# Tuning a helical minibinder against Staphylococcus aureus DNA topoisomerase

The starting design is a 75-residue minibinder with two helices joined by a short loop, set against part of a DNA topoisomerase from Staphylococcus aureus.

Target sequence: IKDCTAQIETINKSHKKAYPQQLYILTDLQQDAYKLFNLGPKETLNTLQTLYERHKLVTYPRTDSNYLTDDMVDTLKDRLQAIMATSLKDLDKRQMSQTFSAKQKFVNNSKVSDHHAIIPTEVRPDMSQLSQRESKIYMMIAQRYLENLMSPH

Starting binder: SEELEQEIAMLILEMRIKIASIKILIIMLNQGNISPKQEKELKKKIKKLIKELKKDMKKLKKLIKKLKKEKKNHQ

Backbone model:
Amino acid sequence: IKDCTAQIETINKSHKKAYPQQLYILTDLQQDAYKLFNLGPKETLNTLQTLYERHKLVTYPRTDSNYLTDDMVDTLKDRLQAIMATSLKDLDKRQMSQTFSAKQKFVNNSKVSDHHAIIPTEVRPDMSQLSQRESKIYMMIAQRYLENLMSPH
Amino acid sequence: SEELEQEIAMLILEMRIKIASIKILIIMLNQGNISPKQEKELKKKIKKLIKELKKDMKKLKKLIKKLKKEKKNHQ
Repeated sequence: IKDCTAQIETINKSHKKAYPQQLYILTDLQQDAYKLFNLGPKETLNTLQTLYERHKLVTYPRTDSNYLTDDMVDTLKDRLQAIMATSLKDLDKRQMSQTFSAKQKFVNNSKVSDHHAIIPTEVRPDMSQLSQRESKIYMMIAQRYLENLMSPH
Repeated sequence: SEELEQEIAMLILEMRIKIASIKILIIMLNQGNISPKQEKELKKKIKKLIKELKKDMKKLKKLIKKLKKEKKNHQ
């Protein structure tokens, strides 16, 4: 475990400054998609819309809030399981609920007006059914969600 | 090439997801109220992800080396 932790820290340090820590709003996601994958803002929005409407893999994309509401706390573990399907599928949901029961810094009703941040849904993705563009955008959202879920600060 | 750069970016995203997954599993492993069966299951999942991550690291090094060679040849 300790040797594995050291390897994890090395990888994490090499890449941590490439991405904002907050959950995605539309404009931040468009900026990262351009930087990482040379996707234009309209192309990114269209891909997000398809992921939202057709695949049902991400939440509503036209948001300007980096926050989730209190009523979403109970769903965090299910969204995590969808992303980590093979790794977490057999774990007890009560144990996962206890693990993430503490209030997260990204949960704040007063910071959400119309729409909460862009996060994965509880739907498990079949990555083979996604286009390359769809896969890239989904992975960005999934990675951002997981990193925020892990962050104590 | 642009294709190679995007392949590297995608691999990095995949690796960061695995890193986050491992950290979450470690947090769960350190929780009280876990049975010996749950502990064994968590450790098995962590070990599998670390093995996959090591393979990803080797692939990343190869892709970065290939990209550097490609840019040197086009300068």

The first helix makes most of the contacts. Its early turns meet target Phe37, Asn38 and Lys136, its middle lies along target Met139, Gln143 and Leu146, and its far end reaches target Leu80, Met84 and Phe100. The loop and second helix sit near target Ser87 to Gln95.

All structures and outcomes here are computed, and none has been confirmed by experiment. Each step changes binder residues in the baseline, meaning the best design so far.

## Step 1: Positions 9 and 41

The changes are alanine 9 to phenylalanine and glutamate 41 to leucine. Ala9 rests on target Phe37, while Glu41 sits near the like charge of target Asp90.

Predicted binding is reduced, so the baseline stays. Phe9 meets target Leu36 instead, Leu41 touches Asp90, and binder Leu13 loses target Phe37 and Met140. The ring may crowd this end of the helix, outweighing any relief of charge repulsion.

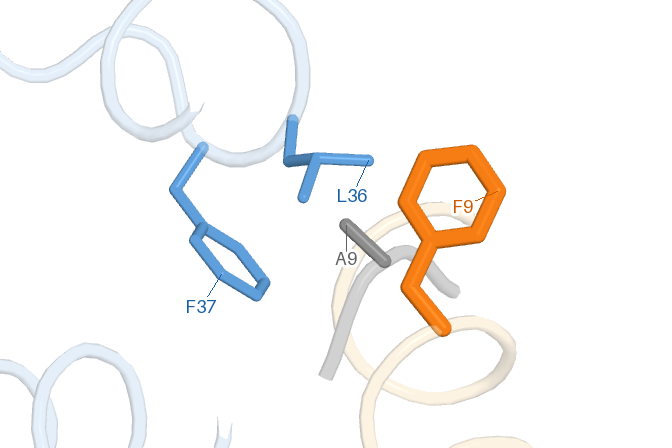
Alanine 9 to phenylalanine beside target Leu36 and Phe37, with the old side chain gray, the new one orange and target residues blue. Each close-up shows one of several predicted models, with close polar atoms joined by dashes; the discussion ignores those that don't recur across predictions.

## Step 2: Positions 10 and 23

Next come methionine 10 to aspartate and lysine 23 to threonine. Met10 lies across target Ser135, Lys136 and Met139; Lys23 grazes target Met150.

The calculation strongly disfavors the pair and cannot place the binder reliably. Replacing a long, greasy side chain with a short, charged one is the likelier cause, though Thr23 may contribute.

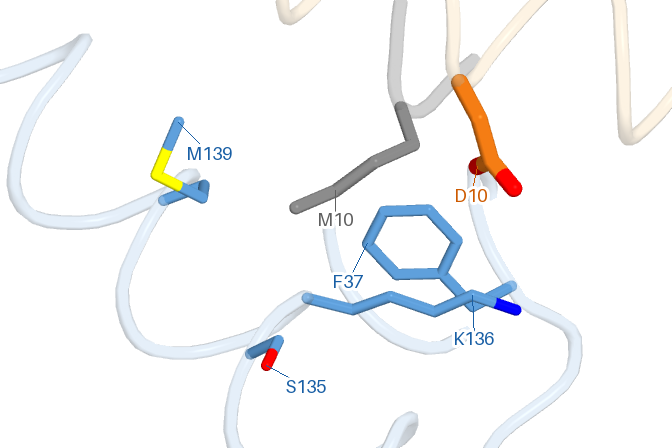
Methionine 10 to aspartate near target Phe37, Ser135, Lys136 and Met139.

## Step 3: Positions 6 and 17

This step combines glutamine 6 to phenylalanine with isoleucine 17 to leucine. Gln6 hydrogen-bonds to the target's Phe37 backbone and Lys136, and Ile17 nestles against target Met139, Gln143 and Leu146.

The variant is a far poorer predicted binder, with no dependable binding mode. Either the ring or leucine's different branching could spoil the fit.

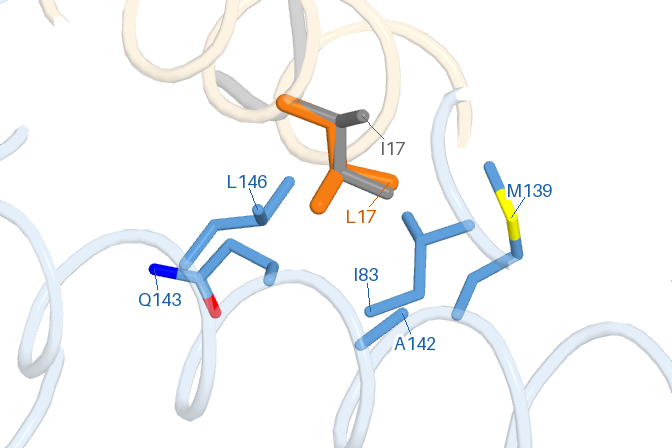
Isoleucine 17 to leucine, laid onto the earlier pose, near target Met139, Gln143 and Leu146.

## Step 4: Positions 12 and 21

Here the changes are isoleucine 12 to alanine and serine 21 to isoleucine. Ile12 only brushes target His15, and Ser21 contacts target Met84.

Predicted binding is improved, and both enter the baseline. Ala12 has no consistent partner, but Ile21 spans target Met84 and Leu146, and binder Leu25 now reaches Met84 too. Filling a hydrophobic patch with a nonpolar side chain plausibly explains the gain.

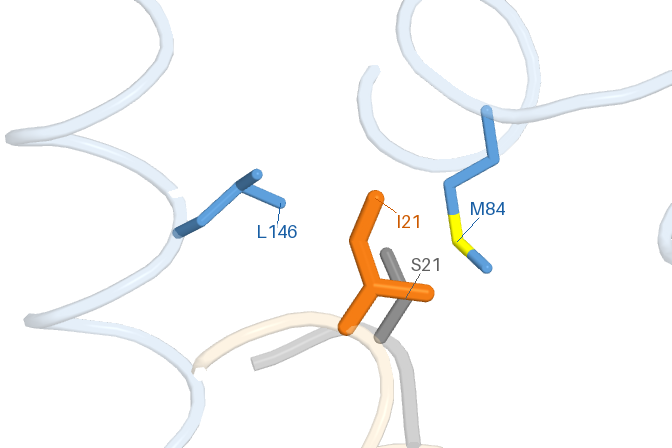
Serine 21 to isoleucine beside target Met84 and Leu146.

## Step 5: Positions 6 and 19

Glutamine 6 to asparagine is paired with isoleucine 19 to threonine. Gln6 holds its hydrogen bonds to target Phe37 and Lys136, while Ile19 skims target Asn12 and His15.

Predicted binding is essentially unchanged, and neither is kept. Asn6 touches Lys136 without those hydrogen bonds, and Thr19 makes no lasting contact. The bonds therefore look dispensable.

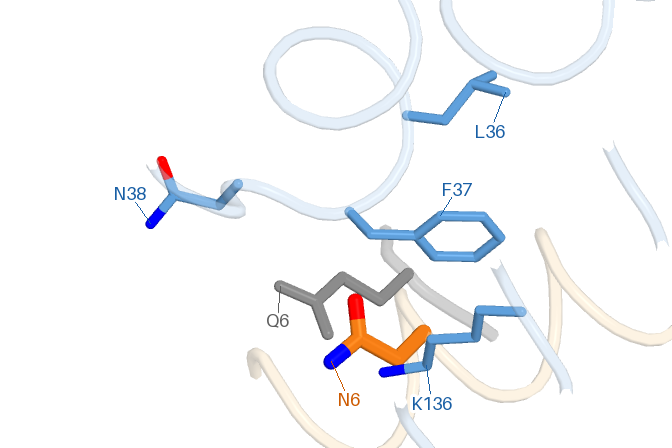
Glutamine 6 to asparagine near target Phe37, Asn38 and Lys136.

## Step 6: Positions 13 and 15

Now we have leucine 13 to alanine and methionine 15 to glutamine. Leu13 fits among target Met139, Met140 and Gln143; Met15 has no regular partner.

Predicted binding is sharply reduced. Ala13 hardly reaches Gln143, while Gln15 finds target His15. Shortening the leucine probably leaves a hollow that the new peripheral contact cannot offset.

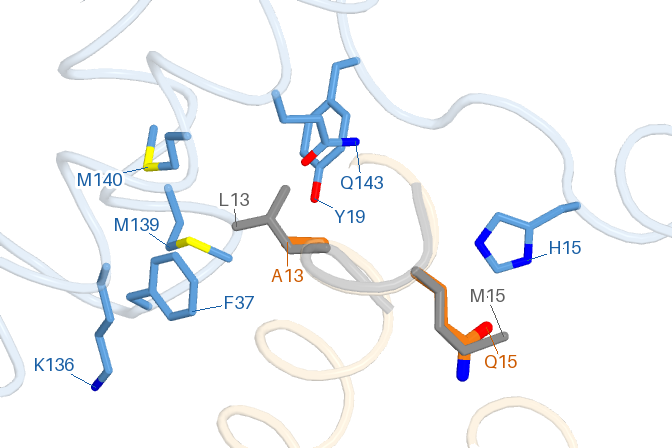
Leucine 13 to alanine and methionine 15 to glutamine, with target His15, Met139, Met140 and Gln143.

## Step 7: Positions 24 and 41

The changes are isoleucine 24 to methionine and glutamate 41 to lysine. Ile24 sits against target Leu80, Leu149 and Met150, and Glu41 remains near target Asp90.

This pair is disfavored by the calculation. Met24 keeps Met150 but trades the other leucines for target Leu88, and Lys41 only grazes Asp90, forming no salt bridge. Flexible methionine may fill the pocket less well than branched isoleucine.

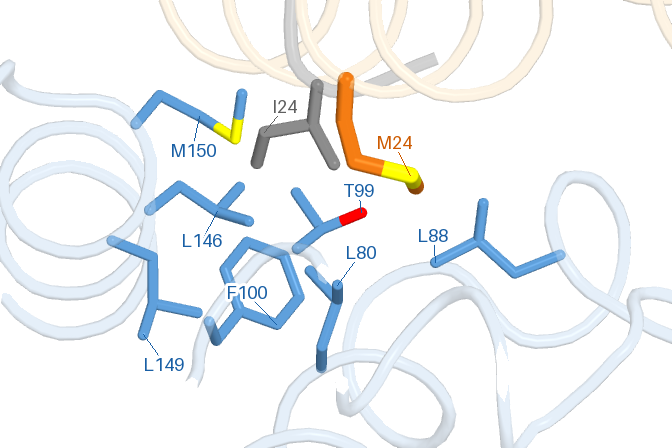
Isoleucine 24 to methionine among target Leu80, Leu88, Leu149 and Met150.

## Step 8: Positions 6 and 42

Glutamine 6 to phenylalanine returns, with leucine 42 to tyrosine. Gln6 bridges target Phe37 and Lys136, whereas Leu42 lightly touches target Leu88.

The result is a much poorer predicted binder. Phe6 lies against target Phe37 and Asn38, and Tyr42 contacts target Leu91 and hydrogen-bonds to the target's Asp92 backbone. Binder Ile21 loses target Leu146, however, so the rings may lever the helix out of place. Phe6, shared with step 3, is suspect but never tested alone.

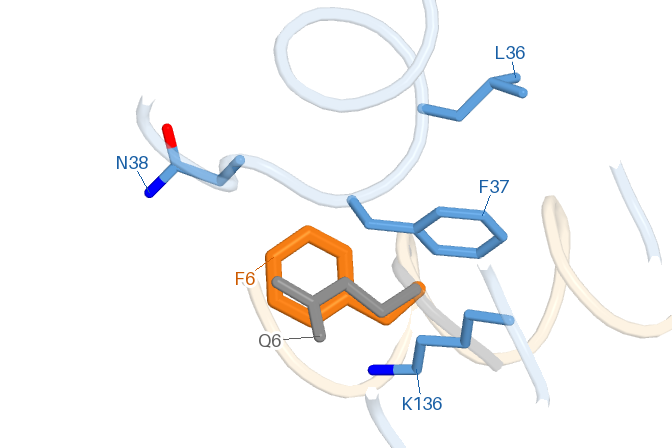
Glutamine 6 to phenylalanine beside target Phe37, Asn38 and Lys136.

## Step 9: Positions 13, 24 and 25

This step makes leucine 13 to phenylalanine, isoleucine 24 to tyrosine and leucine 25 to phenylalanine. On the target, Leu13 contacts Met139, Met140 and Gln143; Ile24 contacts Leu80, Leu149 and Met150; and Leu25 contacts Met84.

The calculation heavily disfavors the set, yielding no trustworthy pose. So much aromatic bulk probably overfills a face suited to aliphatic side chains.

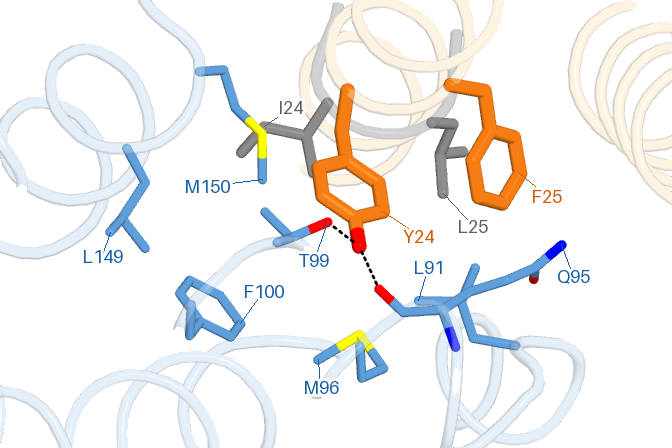
Isoleucine 24 to tyrosine and leucine 25 to phenylalanine near target Leu91, Phe100, Leu149 and Met150.

## Step 10: Positions 9, 27 and 33

The changes are alanine 9 to serine, isoleucine 27 to valine and asparagine 33 to lysine. The old residues make only glancing target contacts: Ala9 with Leu36 and Phe37, Ile27 with Thr99, and Asn33 with Gln95.

This is a better predicted binder and becomes the baseline. Ser9 settles against Leu36 and Lys33 against Gln95, while Val27 stays marginal. Binder Leu13 regains target Phe37, and binder Lys23 forms a salt bridge with target Glu9. Several small adjustments may add up.

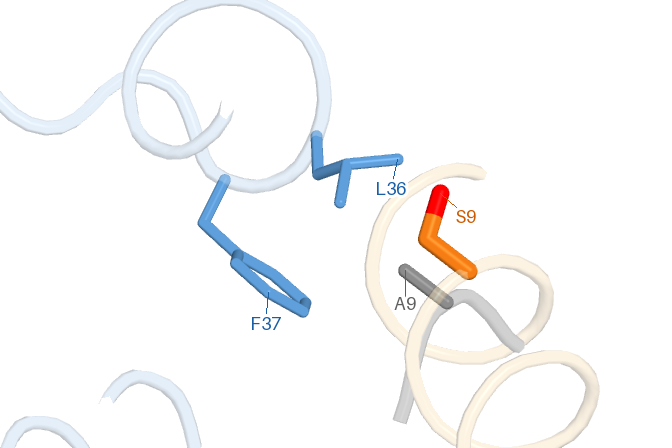
Alanine 9 to serine beside target Leu36 and Phe37.

## Step 11: Positions 13 and 27

Leucine 13 to phenylalanine comes with valine 27 to alanine. Leu13 is enclosed by target Phe37, Met139, Met140 and Gln143, and Val27 brushes target Thr99.

Predicted binding falls steeply. The binder shifts, Phe13 meets target Met139 and Ala142, and Ala27 loses touch. Binder Glu2 and Gln6 also lose hydrogen bonds to target Asn38 and Phe37. Together with steps 6 and 9, this suggests a leucine-sized pocket.

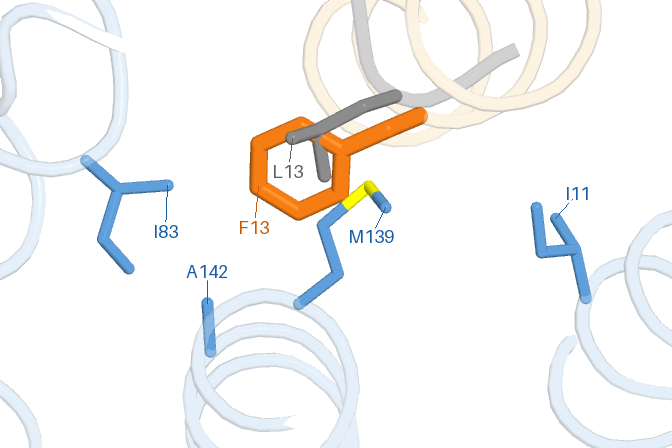
Leucine 13 to phenylalanine, with the old binder laid onto the new pose, near target Met139 and Ala142.

## Step 12: Positions 16 and 23

Next are arginine 16 to leucine and lysine 23 to histidine. Arg16 lies against target Lys17 and Gln143. Lys23 touches target Ile8 and Met150 and pairs with target Glu9.

The variant is disfavored by the calculation. It adopts a different pose, with Leu16 faintly touching target Met84 and Leu88 and His23 lacking a stable partner. The long, positive side chains may help set the binder's orientation.

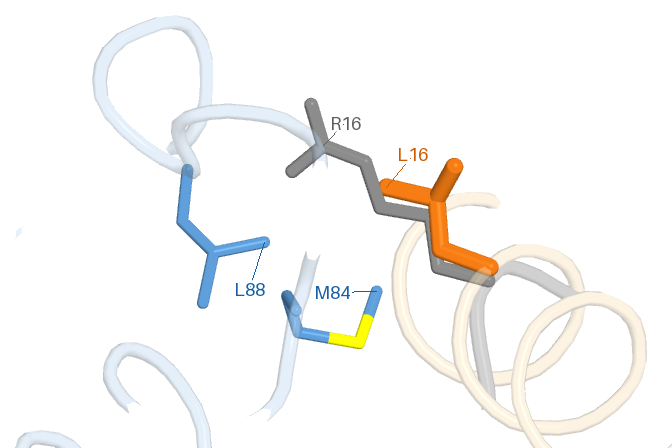
Arginine 16 to leucine, with the old binder laid onto the new pose, near target Met84 and Leu88.

## Step 13: Positions 6 and 35

Here glutamine 6 to alanine joins serine 35 to lysine. Gln6 hydrogen-bonds to target Phe37 and Lys136, and Ser35, in the loop, to target Asp90.

The calculation shows no real preference, so the baseline stands. Ala6 just skims target Leu36 and Phe37, and Lys35 finds no steady partner. As in step 5, these edge hydrogen bonds seem to contribute little.

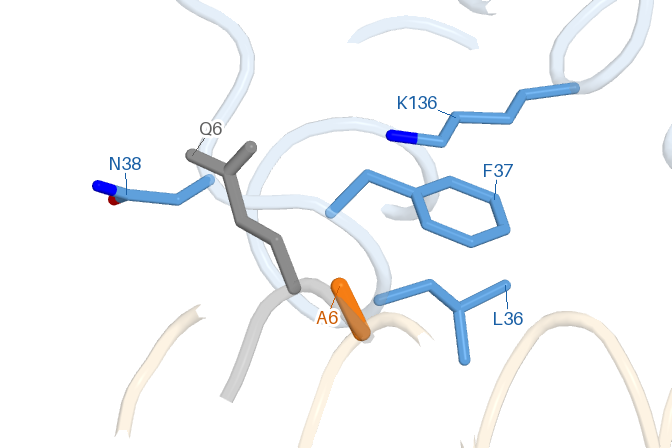
Glutamine 6 to alanine near target Leu36, Phe37 and Lys136.

## Step 14: Positions 17 and 24

The changes are isoleucine 17 to aspartate and isoleucine 24 to valine. Ile17 contacts target Met139, Gln143 and Leu146, while Ile24 is surrounded by target Leu80, Phe100, Leu146, Leu149 and Met150.

Predicted binding is greatly reduced, and no credible pose emerges. Burying aspartate's charge is probably costly, and valine may underfill the other pocket.

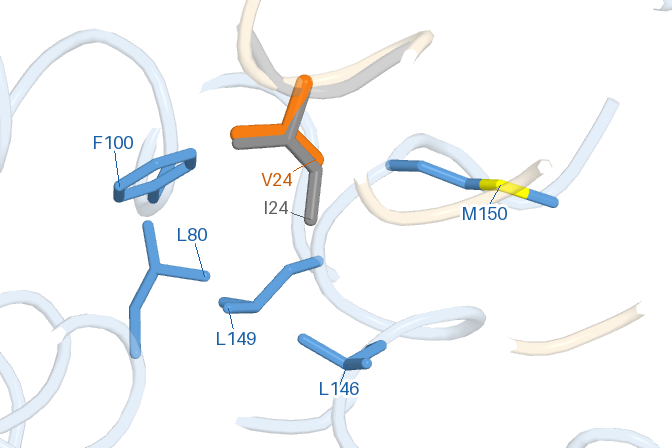
Isoleucine 24 to valine, laid onto the earlier pose, among target Leu80, Phe100, Leu146, Leu149 and Met150.

## Step 15: Positions 20 and 57

Alanine 20 to proline is combined with methionine 57 to leucine. Ala20 rests on target Leu146, and Met57, in the second helix, on target Ile11.

The calculation strongly disfavors them. Pro20 retains Leu146 and Leu57 moves to target His15, but binder Ile21 and Ile24 both lose Leu146. Proline lacks the backbone NH a helix needs, so it probably distorts this central stretch.

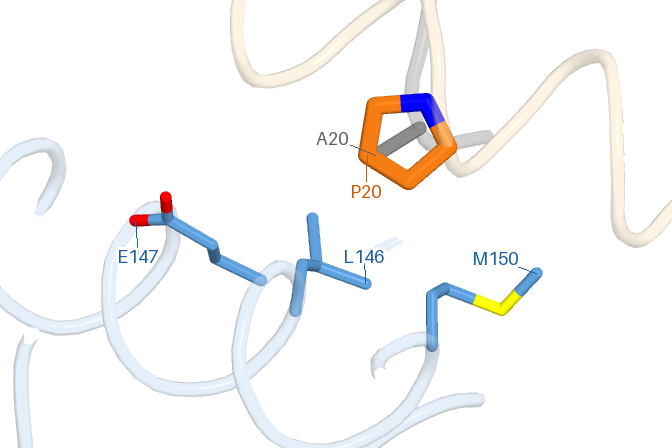
Alanine 20 to proline near target Leu146, Glu147 and Met150.

## Step 16: Positions 2 and 29

This step pairs glutamate 2 to glutamine with leucine 29 to isoleucine. Glu2 hydrogen-bonds to target Asn38, and Leu29 grazes target Ile1.

Predicted binding stays about level, and neither carries forward. Gln2 touches Asn38 without the hydrogen bond, while Ile29 has no persistent contact. Both lie at the ends of the helix, where conservative changes seem to matter little.

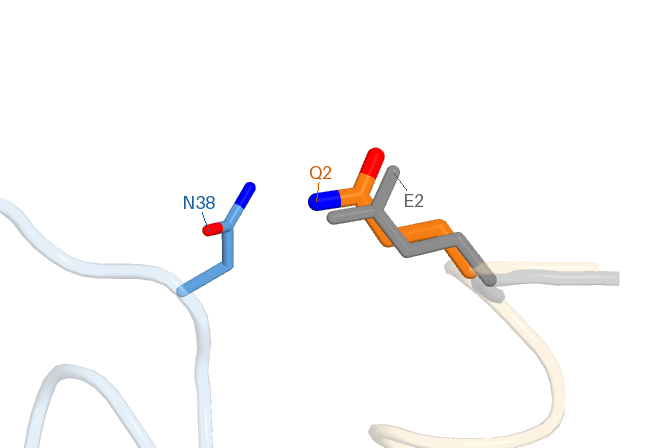
Glutamate 2 to glutamine beside target Asn38.

## Step 17: Positions 12 and 20

Now the changes are alanine 12 to leucine and alanine 20 to serine. Ala12 is just within reach of target His15, and Ala20 contacts target Leu146.

Predicted binding is effectively unchanged, leaving the baseline in place. Leu12 meets target Ile11, and Ser20 keeps Leu146 while hydrogen-bonding to target Gln143. Binder Ile22 and Lys23 lose target Ile8, so gains and losses may cancel.

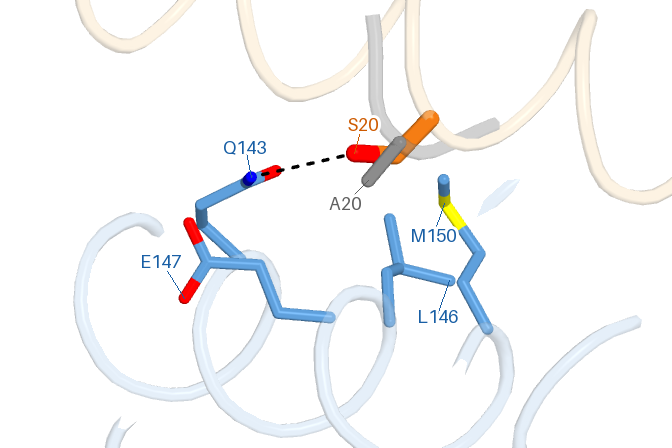
Alanine 20 to serine near target Gln143 and Leu146.

## Step 18: Positions 19 and 25

Isoleucine 19 to tryptophan accompanies leucine 25 to isoleucine. Ile19 lies against target Ile8 and Ile11, and Leu25 against target Met84.

The variant is neither a better nor a poorer predicted binder and is not kept. Trp19 retains Ile8 and Ile25 retains Met84, though binder Lys23 loses its salt bridge. Position 19 accepts both threonine and tryptophan, suggesting a roomy flank.

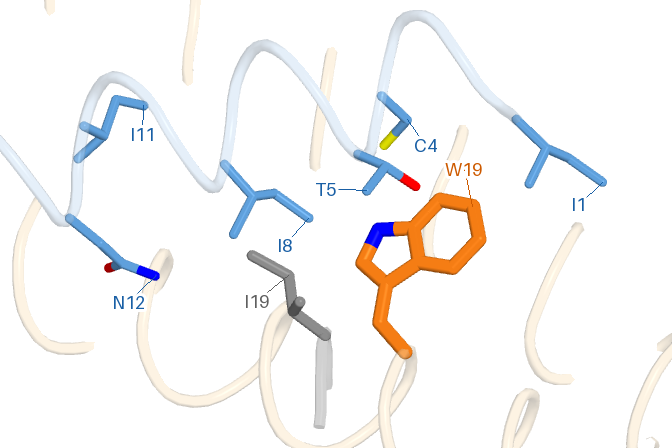
Isoleucine 19 to tryptophan near target Cys4, Ile8 and Ile11.

## Step 19: Positions 17 and 20

The changes are isoleucine 17 to valine and alanine 20 to threonine. Ile17 touches target Met139, Gln143 and Leu146, sharing Leu146 with Ala20.

The pair is favored by the calculation and becomes the baseline. Val17 keeps Met139 and Gln143, and its backbone hydrogen-bonds to Gln143. Thr20 also bonds to Gln143 while resting on Leu146. Serine gave the same bonds without a gain in step 17, so threonine's extra methyl, valine's smaller size or both may improve the fit.

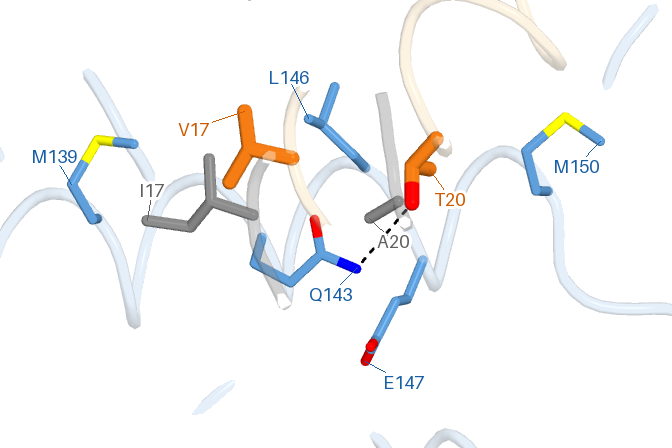
Isoleucine 17 to valine and alanine 20 to threonine beside target Met139, Gln143 and Leu146.

## What this target wants from a binder

The best design overall comes from step 19 and includes the changes from steps 4 and 10. It is a far better predicted binder than the start, with a confidently modelled interface.

Final binder: SEELEQEISMLALEMRVKITIIKILIVMLNQGKISPKQEKELKKKIKKLIKELKKDMKKLKKLIKKLKKEKKNHQ

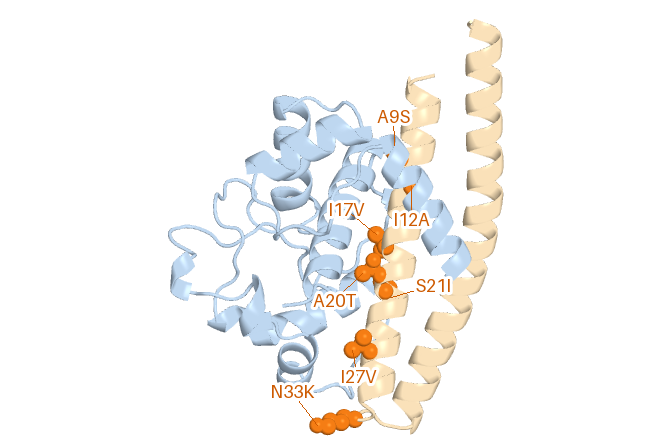
The whole final complex, with the target pale blue, the binder pale orange and side chains that differ from the start as orange spheres.

Because changes came in groups, each position's role is inferred. The predictions favor an unbroken helix with a closely fitted, mostly aliphatic face. Binder Met10 and Leu13 cover target Phe37 and Met139, Ile21 spans target Met84 and Leu146, and Ile24 fills the pocket around target Leu80, Phe100 and Met150. Between them, the compact, beta-branched Val17 and Thr20 suit target Gln143, with Thr20 offering both a hydroxyl and a methyl.

On the flanks, the predictions favor a small residue at binder position 9 and long, positive ones at 16 and 23; Arg16 ends up paired with target Glu147. Binder positions 2, 12, 19, 29 and 35 appear more forgiving, as does 6 when the replacement is small.

The calculations argue against aspartate at binder positions 10 or 17, leucine at 17, proline at 20, aromatic rings at 6, 9, 13 or 24, and shrinking Leu13 or Ile24. Added hydrogen bonds do not appear to compensate when this central packing is disturbed.